# Designing a minibinder for a bacterial AraC/XylS-type protein

The target is a bacterial protein containing an AraC/XylS-type helix-turn-helix domain, and the sequence used here may be only one domain of it. The binding site is mostly helical, with hydrophobic side chains bordered by polar and acidic ones.

Target sequence: MLTITTPALEAKRKGLTHTRLQQVLGYICTHLDSAEPTLRERDLSLTELAEVISISPTYFATLFKQAMGISPRQYVIQQRVEQAKLMLSKTDLAIADIALQVGFSSQSHLTQHIKRSTGKTPKQIR

Starting minibinder, 65 residues long: MSPAERRKRREVEAEMMVLMFALFVEEPTQETLERAERLLRENGRYLVDGEIHRKRLEAVRRQLQ

The two are predicted to dock like this:
Amino acid sequence: MLTITTPALEAKRKGLTHTRLQQVLGYICTHLDSAEPTLRERDLSLTELAEVISISPTYFATLFKQAMGISPRQYVIQQRVEQAKLMLSKTDLAIADIALQVGFSSQSHLTQHIKRSTGKTPKQIR
Amino acid sequence: MSPAERRKRREVEAEMMVLMFALFVEEPTQETLERAERLLRENGRYLVDGEIHRKRLEAVRRQLQ
């Protein structure tokens, strides 16, 4: 999304969306850290995240990936996986309960993503 | 997780995102690069995918040379 013709104008326009990206980050963190299970289970879809700051989903995804190097969906999944890994190492909670608490829809979805990320199942991480 | 640990993690993640936005979406500067490198070095344990950040910051450093 970068252009060469007007770098100062592009920086100012992109700078105005800077605050909006922080709003989306706060939204994600609030929903990932919530004690309320239904808030943690929210989809955090591309459309939902882009709506927080009133921009198109395509534009949001472009800016997010440009800044972070991964898509918004990948970011949310990685945050949930990292939280699950900590809970696996620090608690005796059932793996199914951990999956729901970090926002996955099921134990099998957590297992799939942990295995993709680490090469190990949740049981093997314990 | 303790509430303090979760708060610290959120603060570090938010700060890194602000710095990465400045570096990759706005105009990179040496000052912002150094702030991001320091944050990664000192608080990287709180960041998801620290190696991705490290590689991308290294590329910015080469661009600013």
């Amino acid at each position: 999304m970068l252009t060469i013709t007007t770098p100062a104008l592009e920086a100012k326009r992109k700078g105005l969306t800077h605050t909006r990206l922080q709003q989306v980050l706060g939204y994600i963190c609030t929903h990932l850290d919530s004690a309320e299970p239904t808030l943690r289970e929210r989809d955090l879809s591309l459309t939902e995240l882009a709506e927080v700051i009133s921009i198109s989903p395509t534009y949001f995804a472009t800016l997010f990936k440009q800044a972070m190097g991964i898509s918004p969906r990948q970011y949310v999944i990685q945050q949930r996986v990292e939280q699950a890994k900590l809970m696996l190492s620090k608690t005796d909670l059932a793996i199914a309960d951990i999956a729901l608490q970090v926002g996955f829809s099921s134990q099998s979805h957590l297992t799939q993503h942990i295995k993709r990320s680490t090469g190990k199942t949740p049981k093997q991480i314990r | 997780m303790s509430p303090a640990e979760r708060r610290k993690r959120r603060e570090v993640e938010a700060e890194m995102m602000v710095l990465m936005f400045a570096l990759f979406v706005e105009e990179p500067t040496q000052e912002t690069l150094e702030r991001a490198e320091r944050l990664l070095r000192e608080n990287g344990r709180y960041l998801v995918d620290g190696e991705i950040h490290r590689k991308r910051l290294e590329a910015v450093r080469r661009q600013l040379q």

All structures and outcomes here come from computation, with no affinity measured. Each mutant is made from and compared with the baseline, the best design so far. Mutations always refer to the binder.

## 1. Positions 17, 21, 26 and 49

Problem: How does p.Met17Arg/p.Phe21Arg/p.Glu26Val/p.Asp49Gly compare with the starting design?

Solution: Predicted binding is far weaker, so the baseline stays. In the binder's first helix, Met17 contacts target Leu25, Phe64, Met68 and Tyr75, while Phe21 meets target Leu21 and Ala67. In its loops, Glu26 grazes target His18 and Asp49 hydrogen-bonds to target Gln78. The mutant cannot be placed reliably. Charged arginines probably suit this hydrophobic patch poorly, though the four mutations are not separated here.

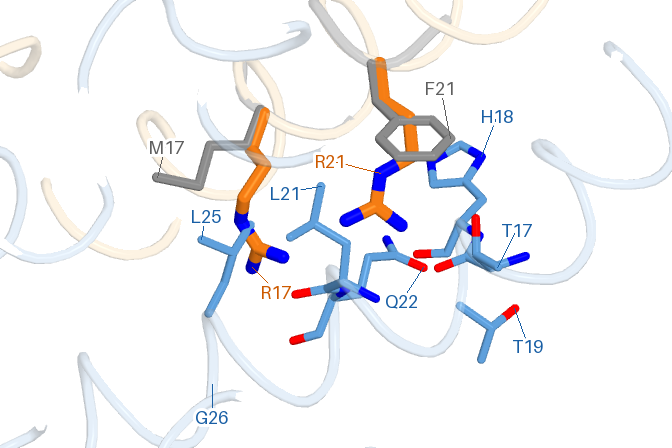
Mutations p.Met17Arg/p.Phe21Arg overlaid on the earlier pose near target Leu21, Gln22 and Leu25, with old side chains gray, new ones orange and target residues blue. Here and below, any dashes link polar atoms that lie close in one sampled model; some don't hold up in repeat predictions, and the text doesn't count them.

## 2. Positions 13, 17, 26 and 48

Problem: What does p.Glu13Gln/p.Met17Phe/p.Glu26Phe/p.Val48Phe do?

Solution: It outperforms in silico and becomes the baseline. Binder Gln13 keeps the hydrogen bond to target Gln79 but loses the one to Tyr75. Binder Phe17 trades target Tyr75 for Leu21 and Val24, and binder Phe26 reaches target Ala11 and Lys12. Binder Phe48 adds target Ile70 and Tyr75 to valine's contacts with Gln78, Gln79 and Glu82. Broader nonpolar contact may help, but no single mutation can take the credit.

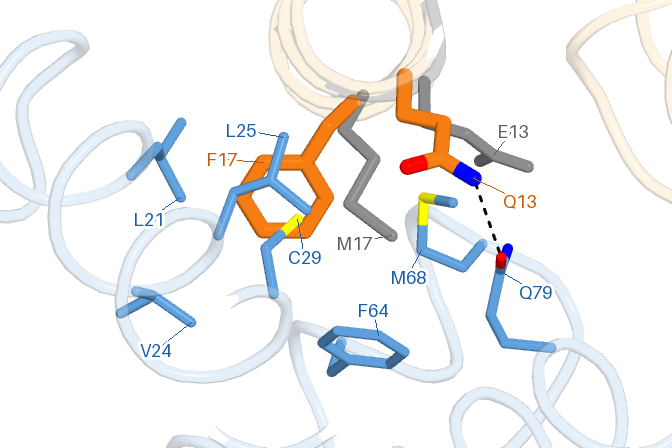
Mutations p.Met17Phe/p.Glu13Gln with target Leu21, Val24, Leu25, Phe64, Met68 and Gln79.

## 3. Position 18

Problem: Does p.Val18Leu, in the first helix, change predicted binding?

Solution: Hardly at all, and valine stays. The longer leucine keeps target His18 and Gln22 and adds Leu21. Elsewhere, binder Phe26 gains target Leu16 while binder Arg10 and Val25 lose target Cys29 and Gln66, respectively, so the changes may offset one another.

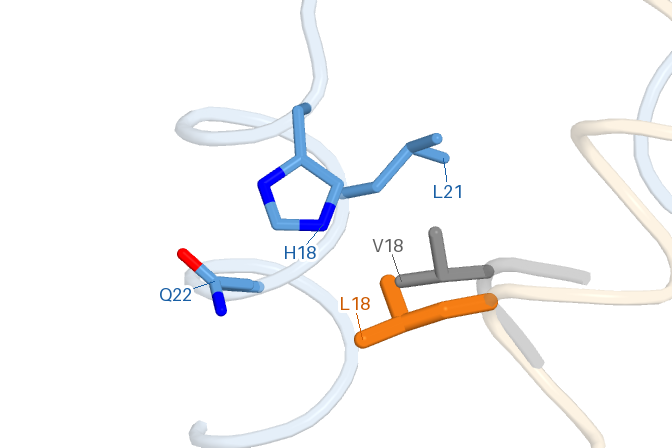
Mutation p.Val18Leu beside target His18, Leu21 and Gln22.

## 4. Position 63

Problem: What follows from p.Gln63Arg in the third helix?

Solution: The mutant is level with the baseline in silico and is not kept. Binder Gln63 rests against target Leu2, whereas arginine finds no lasting partner. This contact near the start of the target chain therefore seems dispensable.

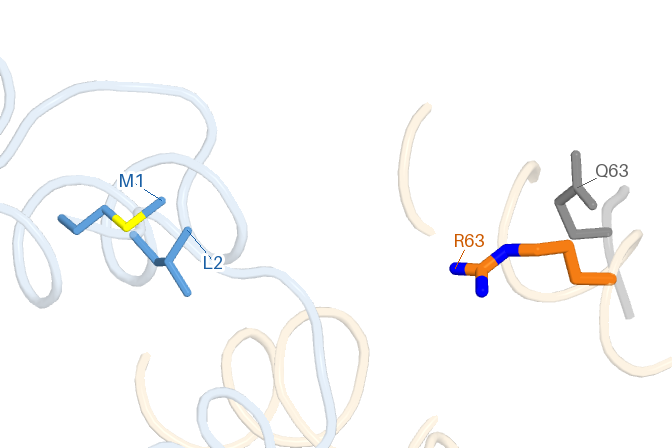
Mutation p.Gln63Arg with target Met1 and Leu2.

## 5. Position 63

Problem: How does p.Gln63Phe fare at the same place?

Solution: It brings a large predicted loss, and glutamine stays. No dependable model of the complex emerges. Since arginine gives up the contact with target Leu2 at no apparent cost, the contacts do not explain this result.

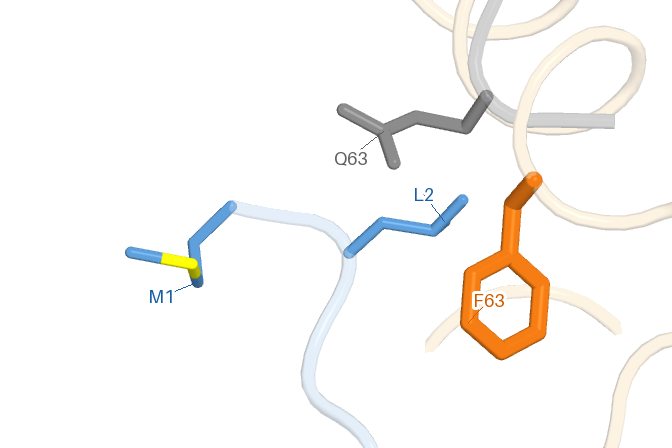
Mutation p.Gln63Phe with target Met1 and Leu2.

## 6. Position 48

Problem: What is the effect of the loop mutation p.Phe48Leu?

Solution: It is predicted to weaken binding and is dropped. Leucine still meets target Gln78, Gln79 and Glu82 but loses Ile70 and Tyr75, although binder Asp49 regains its hydrogen bond to target Gln78. The ring's greater reach may be useful in this baseline, without being required in every sequence.

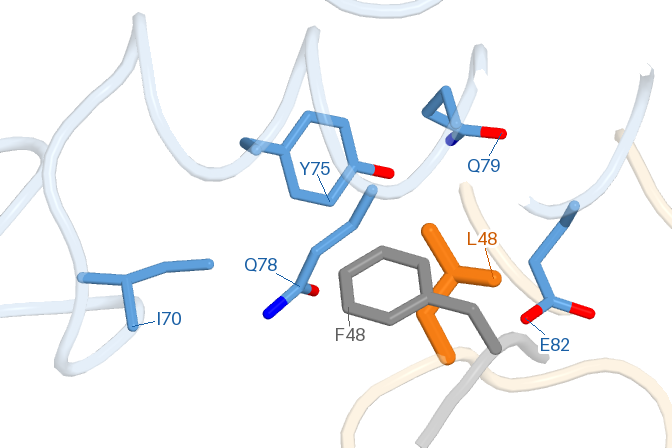
Mutation p.Phe48Leu among target Ile70, Tyr75, Gln78, Gln79 and Glu82.

## 7. Position 17

Problem: What happens when p.Phe17Met restores the starting residue?

Solution: Predicted binding is stronger, making this the new baseline. Methionine keeps target Leu25 and Met68, gives up Leu21, Val24 and Phe64, and recovers Tyr75. Binder Val18 also gains target Leu25, and binder His53 gains target Met68. A flexible side chain may fit this hydrophobic patch better than a rigid ring. Mutant 2 thus shows that a favorable group of mutations can include one worth undoing.

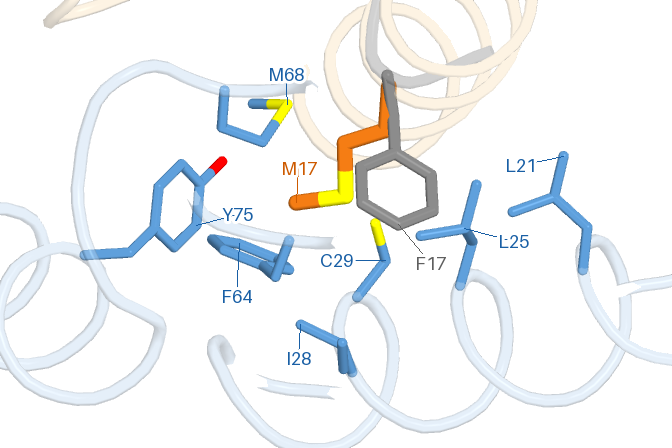
Mutation p.Phe17Met among target Leu21, Leu25, Phe64, Met68 and Tyr75.

## 8. Position 56

Problem: How does the design respond to p.Arg56Thr in the third helix?

Solution: It underperforms severely in silico, so arginine stays. Binder Arg56 hydrogen-bonds to the backbone of target Gln66 and Ala67, near a helix end where carbonyl oxygens are typically available. Threonine is probably too short to reach them, though the mutant's placement is too uncertain to confirm this.

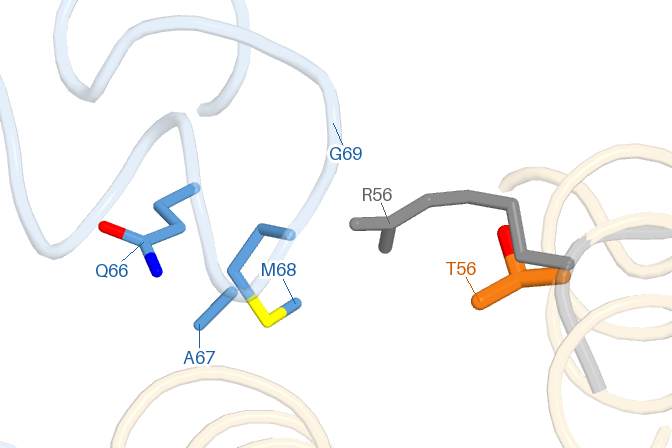
Mutation p.Arg56Thr overlaid on the earlier pose beside target Gln66, Ala67, Met68 and Gly69.

## 9. Position 49

Problem: Does the loop mutation p.Asp49Ile make a difference?

Solution: Predicted binding is about the same, and the baseline stands. Aspartate only brushes target Met68 and Tyr75, while isoleucine settles against Ile70 and Tyr75. Binder Arg9 also gains a hydrogen bond to target Gln83. Added contacts do not always yield a predicted gain.

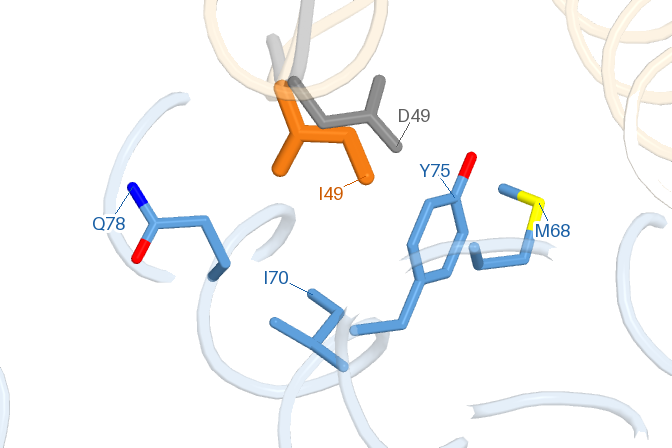
Mutation p.Asp49Ile near target Met68, Ile70, Tyr75 and Gln78.

## 10. Positions 18, 20, 26 and 56

Problem: What comes of the aromatic set p.Val18Tyr/p.Met20Trp/p.Phe26Trp/p.Arg56Tyr?

Solution: The predicted loss is large, and none of the four is kept. In the baseline, binder Val18 touches target Leu25, binder Met20 touches target Met68, and binder Phe26 touches target Arg13 and Leu16. The mutant has no trustworthy bound arrangement. Losing the hydrogen bonds from binder Arg56 could suffice, as mutant 8 suggests, but crowding by the larger rings may contribute.

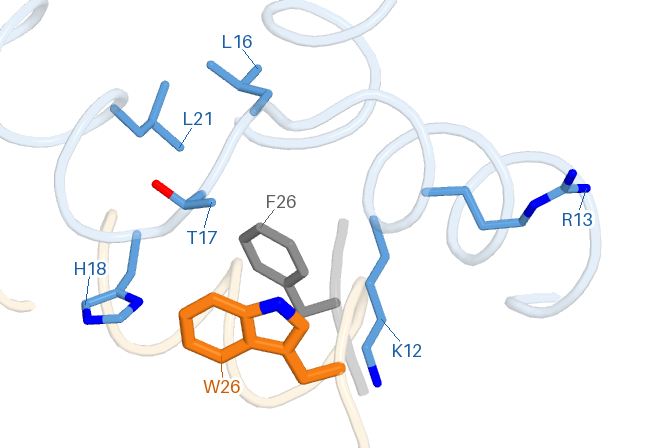
Mutation p.Phe26Trp with target Lys12, Arg13, Leu16, His18 and Leu21.

## 11. Position 24

Problem: Where does p.Phe24Leu, late in the first helix, leave the design?

Solution: Predicted binding is much weaker, so phenylalanine remains. Binder Phe24 makes a backbone hydrogen bond to target Gln66, which leucine could in principle also make, yet the mutant cannot be positioned with confidence. That contact alone does not account for the loss.

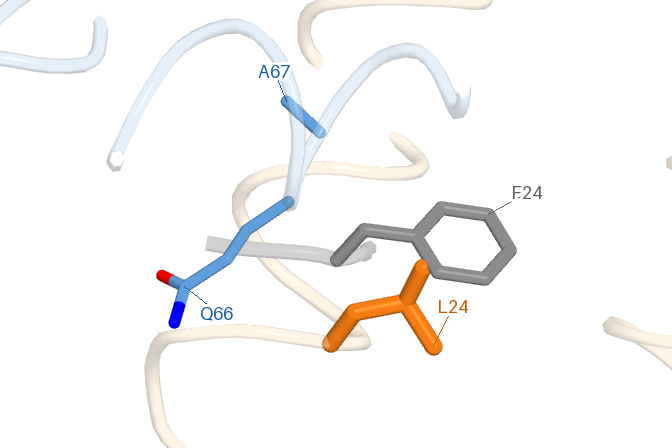
Mutation p.Phe24Leu beside target Gln66 and Ala67.

## 12. Position 21

Problem: What does p.Phe21Asp do in the first helix?

Solution: It is predicted to weaken binding sharply and is discarded. The baseline's ring lies among target Leu16, Leu21, Leu63, Phe64 and Ala67, while the mutant yields no reliable complex. Aspartate likely removes that nonpolar packing and brings a charge that is costly to bury.

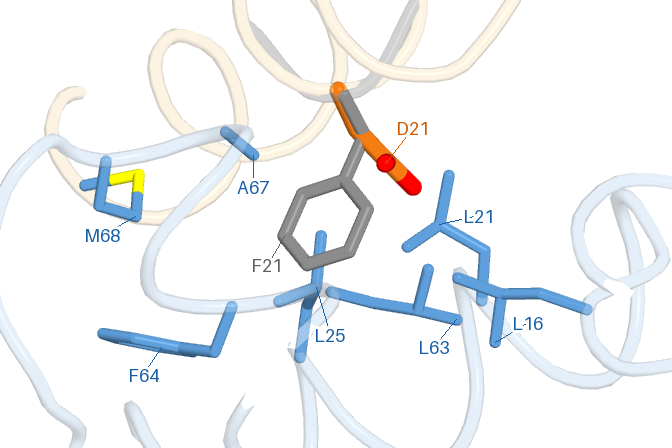
Mutation p.Phe21Asp overlaid on the earlier pose among target Leu16, Leu21, Leu63, Phe64 and Ala67.

## 13. Positions 13, 45, 48 and 49

Problem: How does p.Gln13Glu/p.Arg45Lys/p.Phe48Val/p.Asp49Asn compare?

Solution: It roughly matches the baseline in silico and is not carried forward. Binder Glu13 adds a hydrogen bond to target Tyr75, and binder Asn49 forms one to target Gln78. Binder Val48 loses the ring's contact with target Tyr75. Position 45, in the binder's second helix, has no stable target partner either way. The polar gains may compensate for the smaller side chain at 48, but the effects cannot be separated.

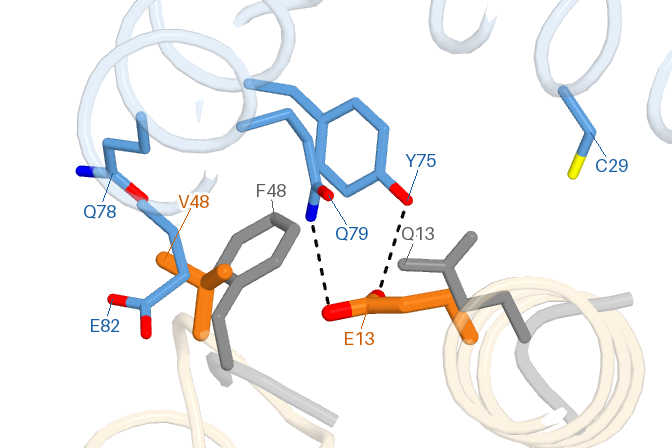
Mutations p.Phe48Val/p.Gln13Glu with target Tyr75, Gln78, Gln79 and Glu82.

## 14. Position 14

Problem: What is the result of p.Ala14Tyr in the first helix?

Solution: The result is a predicted gain, and the mutant becomes the baseline. Alanine scarcely reaches target Leu25 and Cys29, whereas tyrosine lies along Gln22, Leu25, Gly26 and Cys29. Target Gly26 has no side chain, which plausibly leaves room for the ring. Other contacts shift too: binder Phe21 gains target Leu25 and Phe60, and binder Phe48 exchanges target Tyr75 and Gln78 for Gln83.

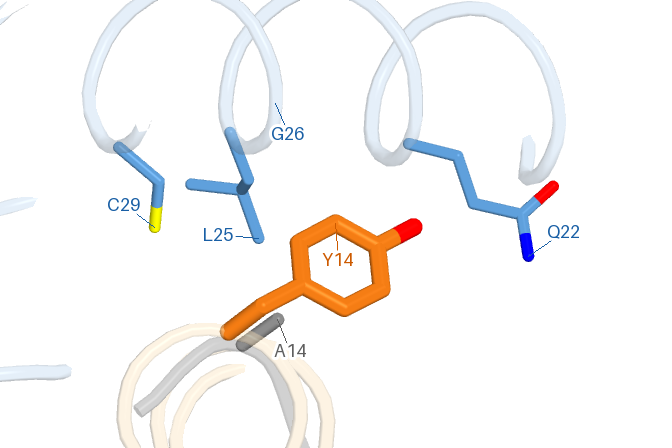
Mutation p.Ala14Tyr with target Gln22, Leu25, Gly26 and Cys29.

## 15. Position 10

Problem: Does p.Arg10Ile, a helical turn earlier, alter the prediction?

Solution: There is no clear change, and arginine stays. Its salt bridge with target Asp33 gives way to isoleucine's contacts with target Cys29 and Leu32. Either nonpolar contact replaces the charge pair's contribution, or that contribution is small.

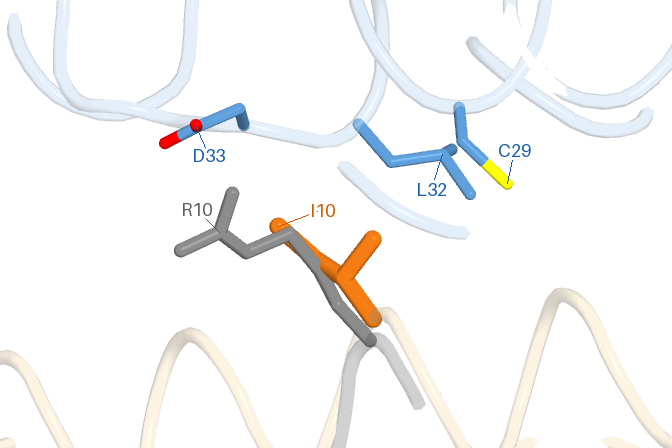
Mutation p.Arg10Ile near target Cys29, Leu32 and Asp33.

## 16. Position 21

Problem: How does p.Phe21Arg fare on its own?

Solution: It underperforms by a wide margin in silico and is set aside. Binder Phe21 now contacts target Leu21, Leu25, Phe60, Leu63, Phe64 and Ala67, and with arginine the binding arrangement is unresolved. Both charges fare badly here, suggesting that the patch needs a hydrophobic partner. This mutation might also be enough to explain mutant 1.

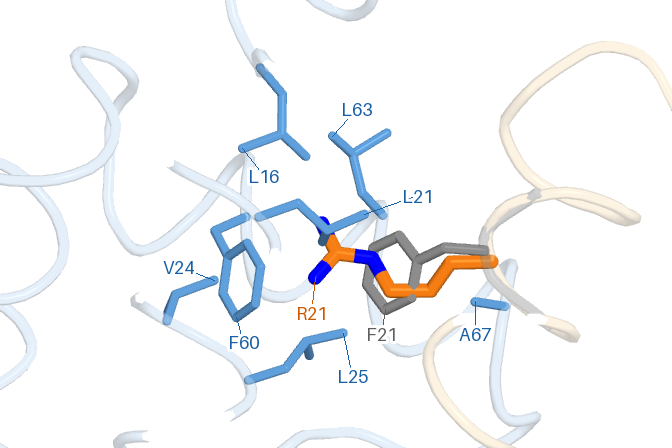
Mutation p.Phe21Arg overlaid on the earlier pose among target Leu21, Leu25, Phe60, Leu63 and Ala67.

## 17. Position 10

Problem: What happens with the aromatic replacement p.Arg10Phe?

Solution: Predicted binding holds about steady, leaving the baseline in place. The ring touches target Cys29 and gives up the salt bridge with target Asp33. As with isoleucine, exchanging a charge pair for nonpolar contact appears neutral.

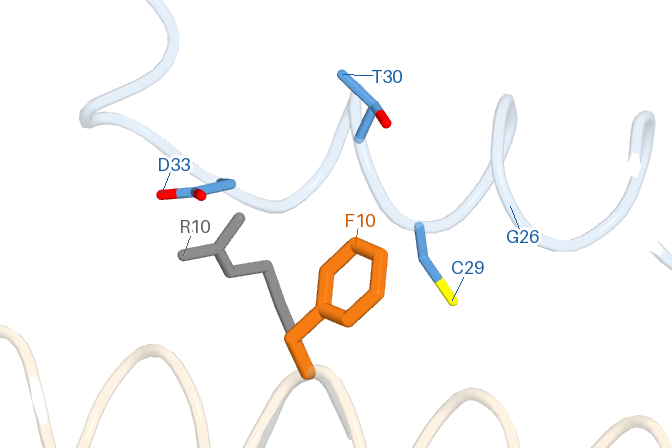
Mutation p.Arg10Phe near target Gly26, Cys29, Thr30 and Asp33.

## 18. Position 22

Problem: What effect does p.Ala22Gln have in the first helix?

Solution: The two designs perform alike in silico, so alanine stays. It has no persistent target contact, and glutamine only skims target His18. The position probably lies too far toward the rim for this change to matter.

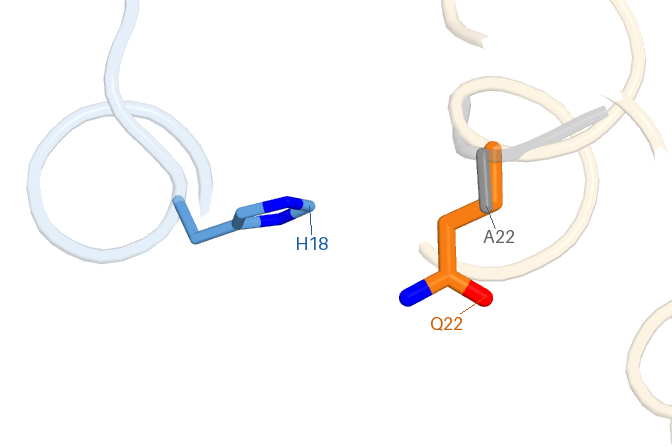
Mutation p.Ala22Gln beside target His18.

## 19. Position 10

Problem: How does the small polar replacement p.Arg10Ser perform?

Solution: It gives neither a clear predicted gain nor a loss, and is not adopted. Serine still touches target Asp33 but cannot form a salt bridge. With isoleucine and phenylalanine also tolerated, that bridge seems to contribute little.

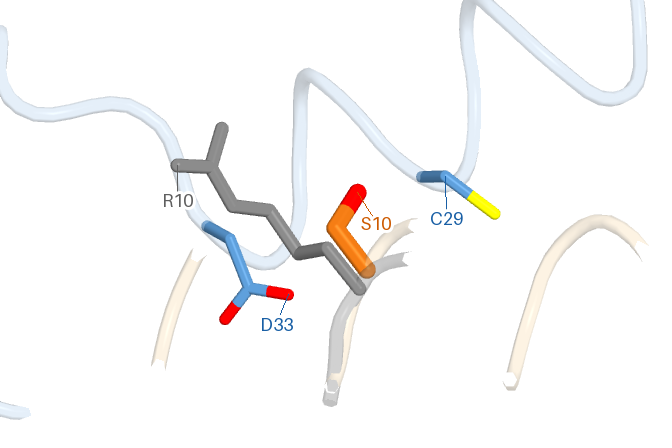
Mutation p.Arg10Ser near target Cys29 and Asp33.

## What does this target want from a binder?

The best design is mutant 14, which carries p.Glu13Gln/p.Ala14Tyr/p.Glu26Phe/p.Val48Phe relative to the start and far outperforms it in silico, with a confidently modelled interface.

Final sequence: MSPAERRKRREVQYEMMVLMFALFVFEPTQETLERAERLLRENGRYLFDGEIHRKRLEAVRRQLQ

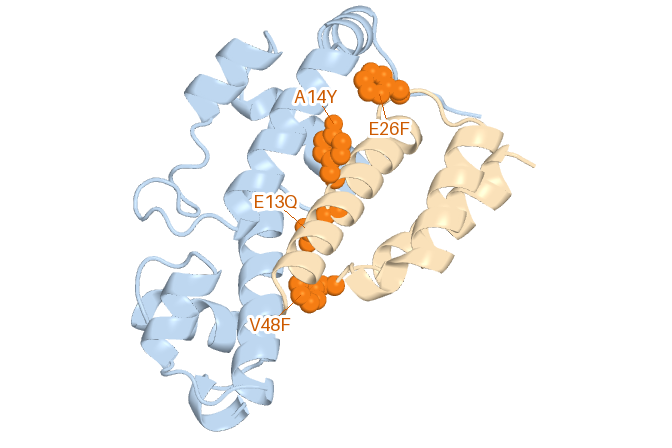
The whole final complex, with the target pale blue, the binder pale orange and side chains that differ from the start as orange spheres.

The predictions favor a hydrophobic face on the binder's first helix. Binder Phe21 sits among target Leu21, Leu25, Phe60, Leu63, Phe64 and Ala67. Methionine is preferred to phenylalanine at binder position 17, and tyrosine to alanine at 14, over target Gly26. They also favor keeping binder Arg56, a long hydrogen-bond donor to the backbone of target Gln66 and Ala67. At binder position 48, phenylalanine beats leucine, although valine is tolerated alongside other mutations. Binder Gln13 and Phe26 are never tested alone, so their worth is uncertain.

The changes to avoid in the binder, by these predictions, are a charge at 21, loss of Arg56, leucine at 24 and phenylalanine at 63, the last two for reasons the contacts leave open. The single mutations tried at binder positions 10, 18, 22 and 49 make little difference to predicted binding.